# A minibinder for a Chitinophaga excisionase family protein

The binder covers one helix and a neighbouring loop of its target, an excisionase family DNA binding protein from Chitinophaga. The helix offers tyrosines and small side chains, while the loop mixes positive charges with aromatic and aliphatic groups.

Target sequence: MQEQLRIIQEQVNTLSNKVDLLLQQTAKTEIPAGLLSVQQAAAYLHLSVSHVYYLLATGKIKNLQRQKYSRILFSVQDLQAYLFQQNTRCKDEK

Starting binder, 80 residues: SLRREARELIEAFERAEYDSHPYAYKFIHFLRENSSDREIRRMVDEFRAYLDDAVDNGGSKREIVRRMRRVQDAFNRVIN

The predicted pose of the binder on its target:
Amino acid sequence: MQEQLRIIQEQVNTLSNKVDLLLQQTAKTEIPAGLLSVQQAAAYLHLSVSHVYYLLATGKIKNLQRQKYSRILFSVQDLQAYLFQQNTRCKDEK
Amino acid sequence: SLRREARELIEAFERAEYDSHPYAYKFIHFLRENSSDREIRRMVDEFRAYLDDAVDNGGSKREIVRRMRRVQDAFNRVIN
């Protein structure tokens, strides 16, 4: 009985320390790394804002928006994937 | 239905608080995918040209909606 309580207490202390560490990391992450607005994505790609919206609407670039009316954000990885795709595809029809 | 989907895209454009423009481009894409009518394609292309300028140089959301509804009305007549 006493040994079980001691083991449980030690486990609770360990979990509490891990939770505190995770909360500290979460609190310092105000802006997710590698996320860009539509304006920033256009600048990154050297395209007009209207062109980025067109690419988004036709499925050529992925975005992070999954909810209606939520803000549209892009990951750097998704923009880089688009650029790689452009290097391997002809742009005659676009 | 096609009528409902077109209407919902215009409504989404009107209701979006942060970024409405993607719903206007989705509306264009939807109409292109669901109509082979030459006049509808011409109207959609004309609207796209207006929308691109409005997005890049600053344009009225009200005017975009007015143009979307004009294309919607023409589209609804063709699919009847």

The binder's helix 1 meets target Y69, its helix 2 lies across target Y53 through T58, and its helix 3 reaches target V49 and S50. All structures and outcomes here are computed predictions, not measurements.

Each design edits the binder and is compared with the template, the best design so far.

## The edges of the interface

If the A12->S + R48->H design were made, would it be expected to lose grip on the target?

Prediction: No, its grip would tighten. Serine in helix 1 keeps alanine's contact with target Y69 and adds a hydrogen bond to target K68, while binder A16 also settles against Y69. Histidine in helix 3 rests on target Y54, as arginine did. The new bond may help, but neither edit is tested alone. Both enter the template.

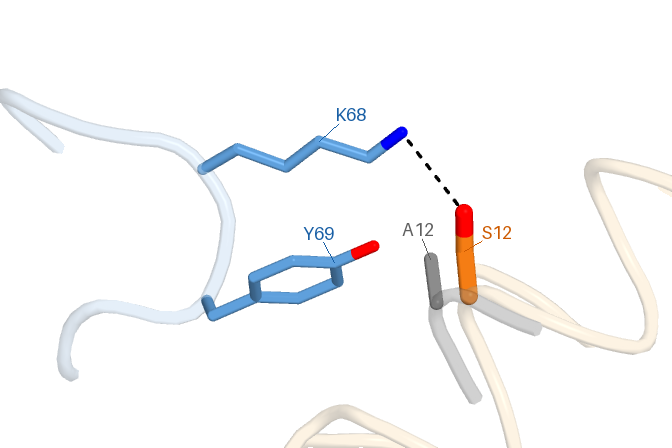
A12->S beside target K68 and Y69, with the old side chain gray, the new one orange and target residues blue. Here and below, any dashes link polar atoms that lie close in one sampled model; the description keeps to bonds found in a majority of the models.

Following I40->V, how does predicted binding compare with the template's?

Prediction: It is comparable. Neither side chain makes lasting contact with the target from this spot in helix 3, so removing one carbon probably goes unnoticed at the interface. I40 stays.

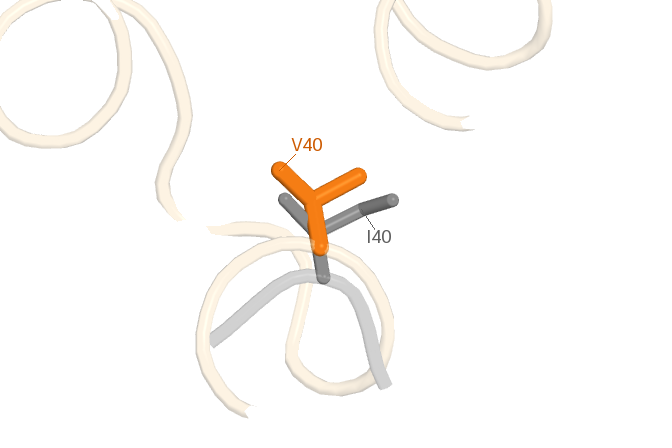
I40->V, with no target residue near enough to draw.

Is modelled binding lost with H48->Q?

Prediction: No, it is preserved. Glutamine lies against target Y54 just as histidine does, suggesting that this contact needs no ring. Binder D19 also gains contact with target Y53, without evident benefit. H48 stays.

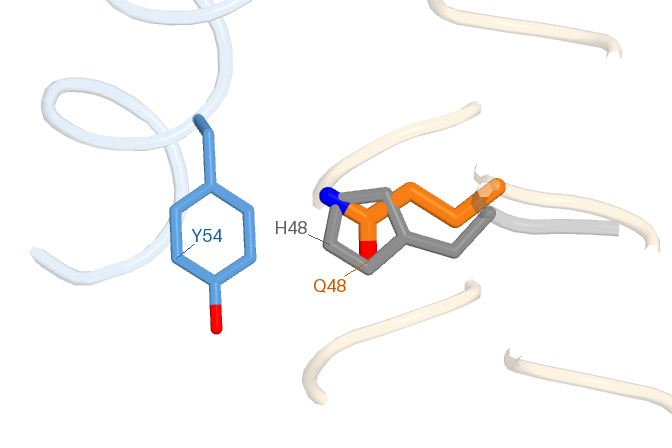
H48->Q next to target Y54.

## The target loop and the start of its helix

Is predicted binding diminished in the Y23->W + D52->L design?

Prediction: Yes, greatly. In the template, Y23 of helix 2 nestles against target K68 and Y69 and hydrogen bonds to the Y69 backbone, while D52 of helix 3 touches target S50. The edited binder cannot be placed reliably, so its contacts are unknown. Tryptophan is bulkier and lacks the hydroxyl, and leucine brings a greasy group to a polar neighbour. Either could be responsible, and neither is kept.

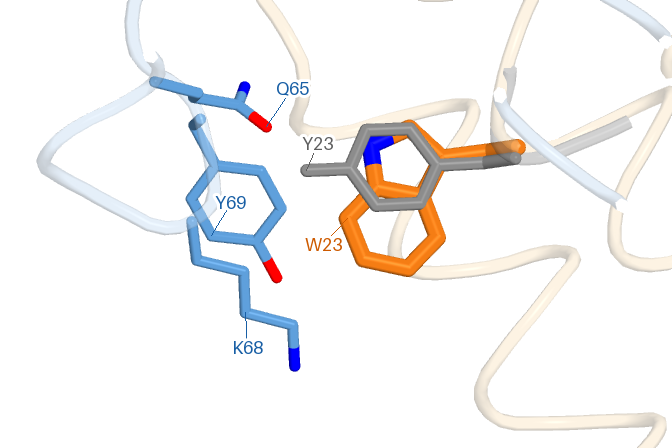
Y23->W with target Q65, K68 and Y69.

Is the D19->N + D56->E design expected to bind less well than the template?

Prediction: Yes, far less well. D19, in the loop before helix 2, hydrogen bonds to target Y53 and the I72 backbone. Asparagine gives up both bonds for one to the target S70 backbone, and binder Y18 leaves target R71. In helix 3, the longer glutamate retains D56's bonds to target V49 and S50, though not its snug fit against S50. The larger disruption is around position 19, but the pair cannot settle the blame. Both edits are dropped.

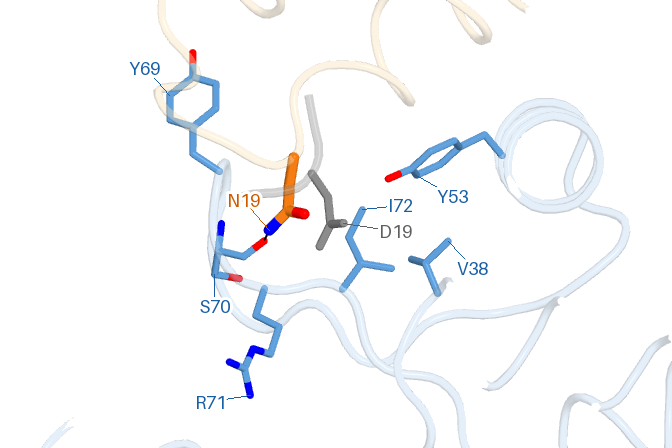
D19->N among target Y53, S70, R71 and I72.

If the S12->D + R32->I design were made, would its modelled grip loosen?

Prediction: No, it would stay about the same. Aspartate turns the hydrogen bond with target K68 into a salt bridge and also bonds to target Y69. In helix 2, isoleucine loses arginine's glancing contact with target Y54. Pairing charges may gain little where water competes for them, or the two edits may offset each other. The template stands.

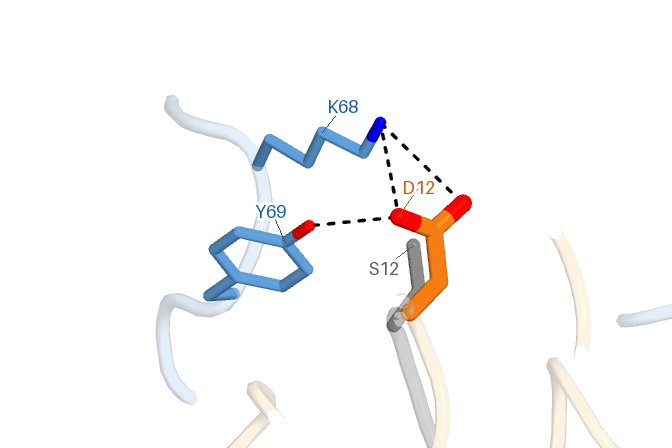
S12->D facing target K68 and Y69.

Following Y23->L, how does the binder compare with the template in predicted binding?

Prediction: It binds worse. Leucine keeps none of tyrosine's contacts with target K68 and Y69, including the backbone hydrogen bond. Binder R15 also leaves Y69, and binder D19 loses its bond to target Y53. Tyrosine's reach and hydroxyl seem to steady this whole region, so Y23 stays.

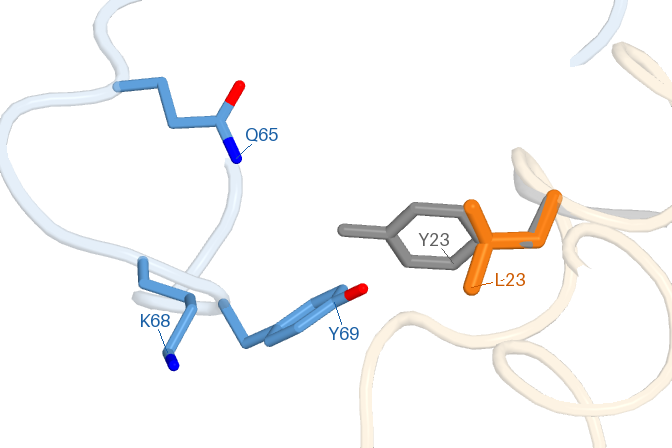
Y23->L near target Q65, K68 and Y69.

## Around target Y53 and S50

Is predicted binding lost with H21->P?

Prediction: No, binding is gained. Both residues lean on target Y53, and with proline present, binder D19 presses against that ring too. Proline restricts the backbone and often suits the first turn of a helix, so it may hold the start of helix 2 in a useful shape. P21 joins the template.

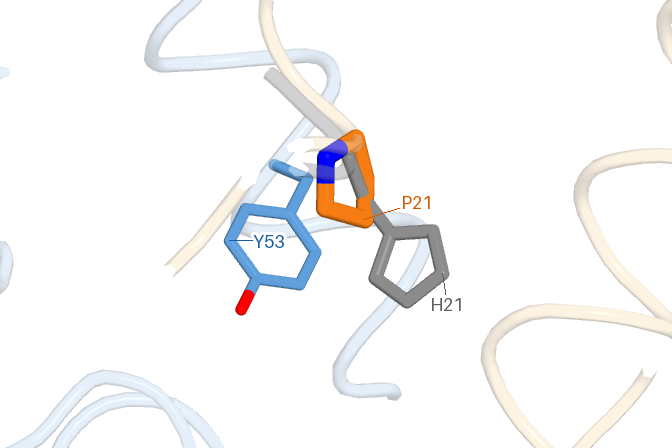
H21->P against target Y53.

Is computed binding diminished in the D56->Y design?

Prediction: Yes, sharply. Aspartate hydrogen bonds to both the side chain and the backbone of target S50. This is the start of the target helix, where free backbone NH groups typically welcome a carboxylate. Tyrosine makes no lasting contact, and binder V55 loses touch with target V49. D56 stays.

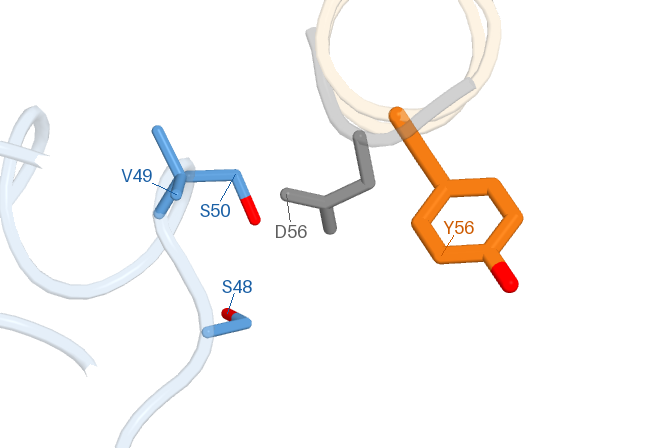
D56->Y by target S48, V49 and S50.

Is the P21->F design predicted to bind less well than the template?

Prediction: Yes, less well. Phenylalanine still touches target Y53. Binder S12 loses a hydrogen bond to target Y69, but new contacts appear, including binder P22 with target L56 and binder R32 with target Y54. The contacts alone do not explain the decline, which may reflect the loss of proline's rigidity. P21 stays.

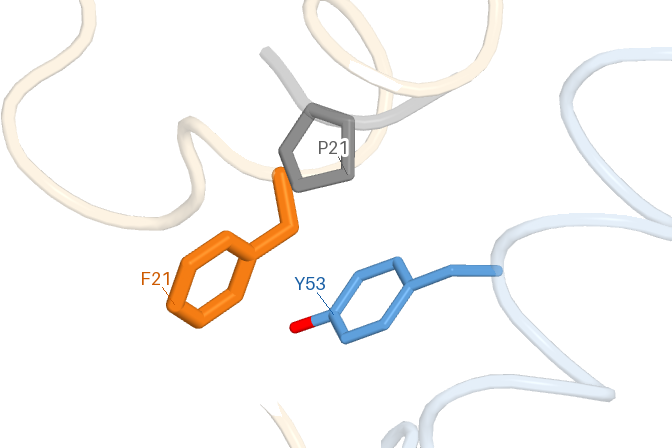
P21->F beside target Y53.

If the D19->N design were made, would it be expected to lose grip?

Prediction: Yes, its grip would loosen greatly. Asparagine still touches target I72 but loses the hydrogen bonds to that residue's backbone and to target Y53. Binder S12 also parts from target Y69. Asparagine is nearly the same size as aspartate, which points to a need for the charge or for two accepting oxygens. This edit could by itself account for the earlier decline with D19->N + D56->E. D19 stays.

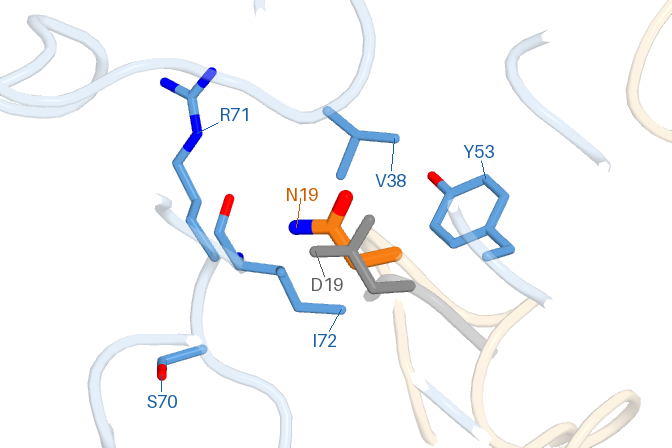
D19->N with target Y53, S70 and I72.

Following P21->E + Y25->F, how does modelled binding compare with the template's?

Prediction: It is worse. Glutamate keeps the contact with target Y53 and adds a hydrogen bond to it. Further along helix 2, phenylalanine keeps tyrosine's contacts with target Y53 and Y54 and also touches S50. These gains do not explain the result. Giving up proline is a plausible cost, although the edits are not separated here. Neither is kept.

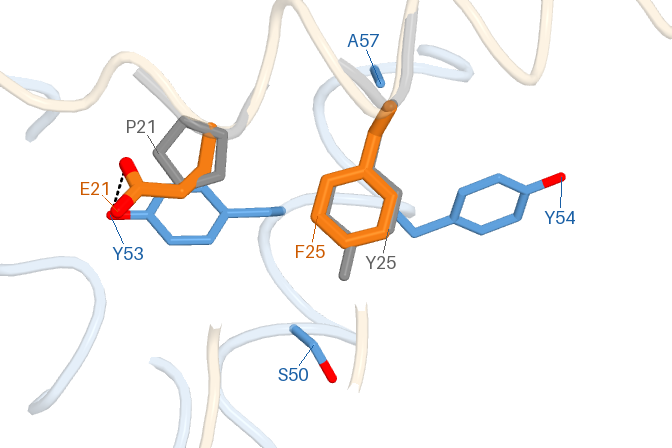
P21->E + Y25->F near target S50, Y53 and Y54, with the old binder laid onto the new pose.

Is predicted binding lost with D56->K?

Prediction: Yes, it declines steeply. Lysine only grazes target S50 and makes neither of aspartate's hydrogen bonds. Its amine cannot accept such bonds, and a positive charge is generally unwelcome at the start of a helix. D56 stays.

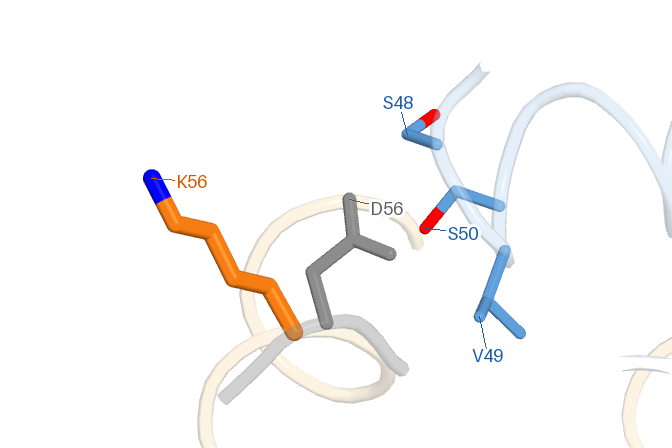
D56->K by target S48, V49 and S50.

Is expected binding diminished in the Y18->E + P21->H design?

Prediction: Yes, it is diminished. In the binder's loop, glutamate replaces tyrosine's packing on target R71 with a salt bridge. Histidine still meets target Y53, but binder D19 no longer packs on that ring, reversing the change seen when proline arrived. Losing proline may be explanation enough, and the value of the salt bridge remains unknown. The template stands.

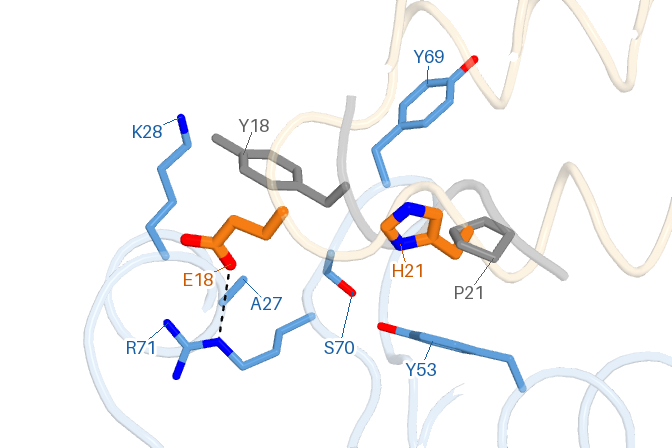
Y18->E + P21->H with target Y53 and R71.

Is the K26->R + D56->I design predicted to bind less well than the template?

Prediction: Yes, less well. Arginine in helix 2 touches target A57 as lysine does. Isoleucine has no polar side-chain atoms and merely brushes target S50, forfeiting aspartate's bonds. The other edits at 56 make this the likelier cause, though it is not isolated. Both edits are dropped.

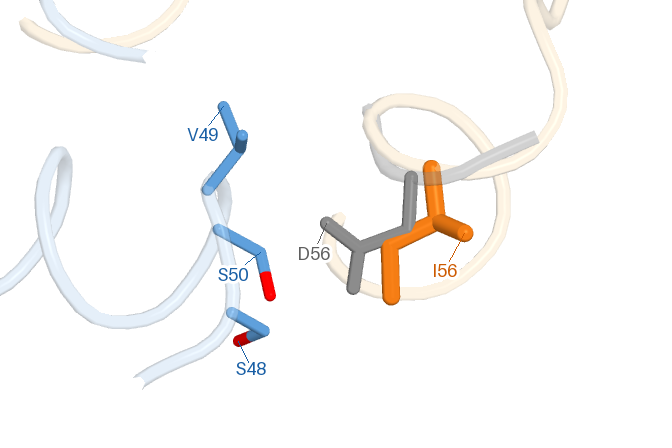
D56->I near target S48, V49 and S50.

## Along binder helix 2

If the Y25->F design were made, would its predicted grip loosen?

Prediction: No, it would be about the same. The ring still lies against target Y53 and Y54 and now touches S50, so the hydroxyl appears dispensable. This also points to P21->E as the costly half of the earlier pair. Y25 stays.

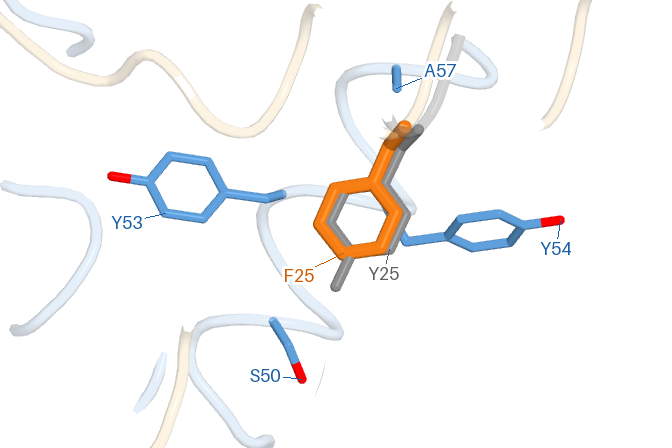
Y25->F among target S50, Y53, Y54 and A57.

Following R32->K, how does computed binding compare with the template's?

Prediction: It is comparable. Arginine only skims target Y54, and lysine makes no steady contact, so there seems to be little to lose at this edge. R32 stays.

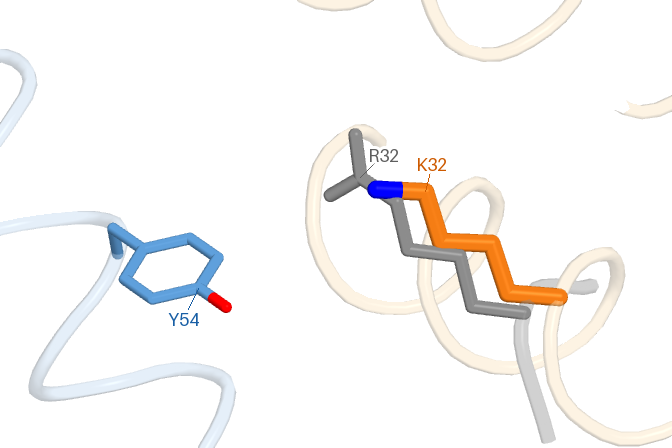
R32->K near target Y54.

Is modelled binding lost with P22->Y?

Prediction: No, it improves. Proline touches only target Y53, whereas tyrosine spreads across Y53, L56, A57 and I72, probably filling a hydrophobic patch between the target's helix and loop. Binder Y23 gains hydrogen bonds to target Q65 and the Y69 backbone, and binder R32 gains one to target Y54. Y22 joins the template.

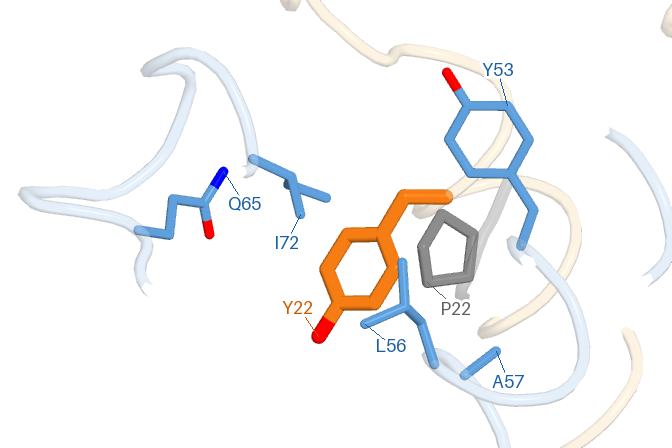
P22->Y with target Y53, L56, A57, Q65 and I72.

Is predicted binding diminished in the Y18->H + Y22->F design?

Prediction: No, it is about level. Histidine takes over the packing on target R71, and phenylalanine covers the same patch of target Y53, L56, A57 and I72. Binder Y23 loses its bond to target Q65 with little apparent cost. At position 22, the ring seems to matter more than the hydroxyl. The template stands.

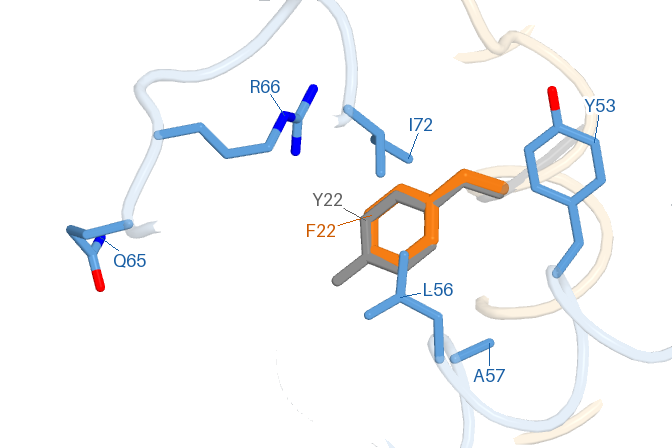
Y22->F with target Y53, L56, A57 and I72.

## What this target wants

The best design carries A12->S + H21->P + P22->Y + R48->H. It is predicted to bind far better than the starting binder, and its interface is modelled with confidence.

Final binder: SLRREARELIESFERAEYDSPYYAYKFIHFLRENSSDREIRRMVDEFHAYLDDAVDNGGSKREIVRRMRRVQDAFNRVIN

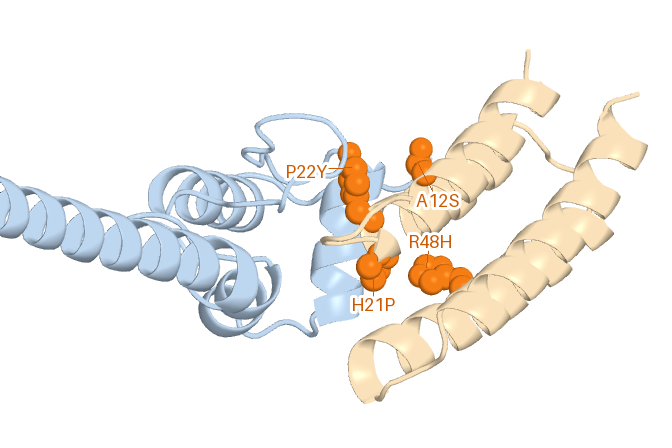
The final complex, with the target pale blue, the binder pale orange and side chains that differ from the start as orange spheres.

The predictions favor two aspartate anchors on the binder: D19 bonding to target Y53 and the I72 backbone, and D56 bonding to target S50 at the start of its helix. Between them, they favor proline at binder position 21, an aromatic ring at 22 to cover the hydrophobic patch, and tyrosine at 23 to reach the target loop. Either tyrosine or phenylalanine suits position 25.

The edges look more forgiving, accepting serine or aspartate at binder position 12, histidine or glutamine at 48, and conservative swaps at 32 and 40. The predictions argue against neutralizing D19, putting a hydrophobic or positive side chain at 56, replacing P21, or shrinking Y23 to leucine, and a new hydrogen bond or salt bridge does not reliably make up for such a loss.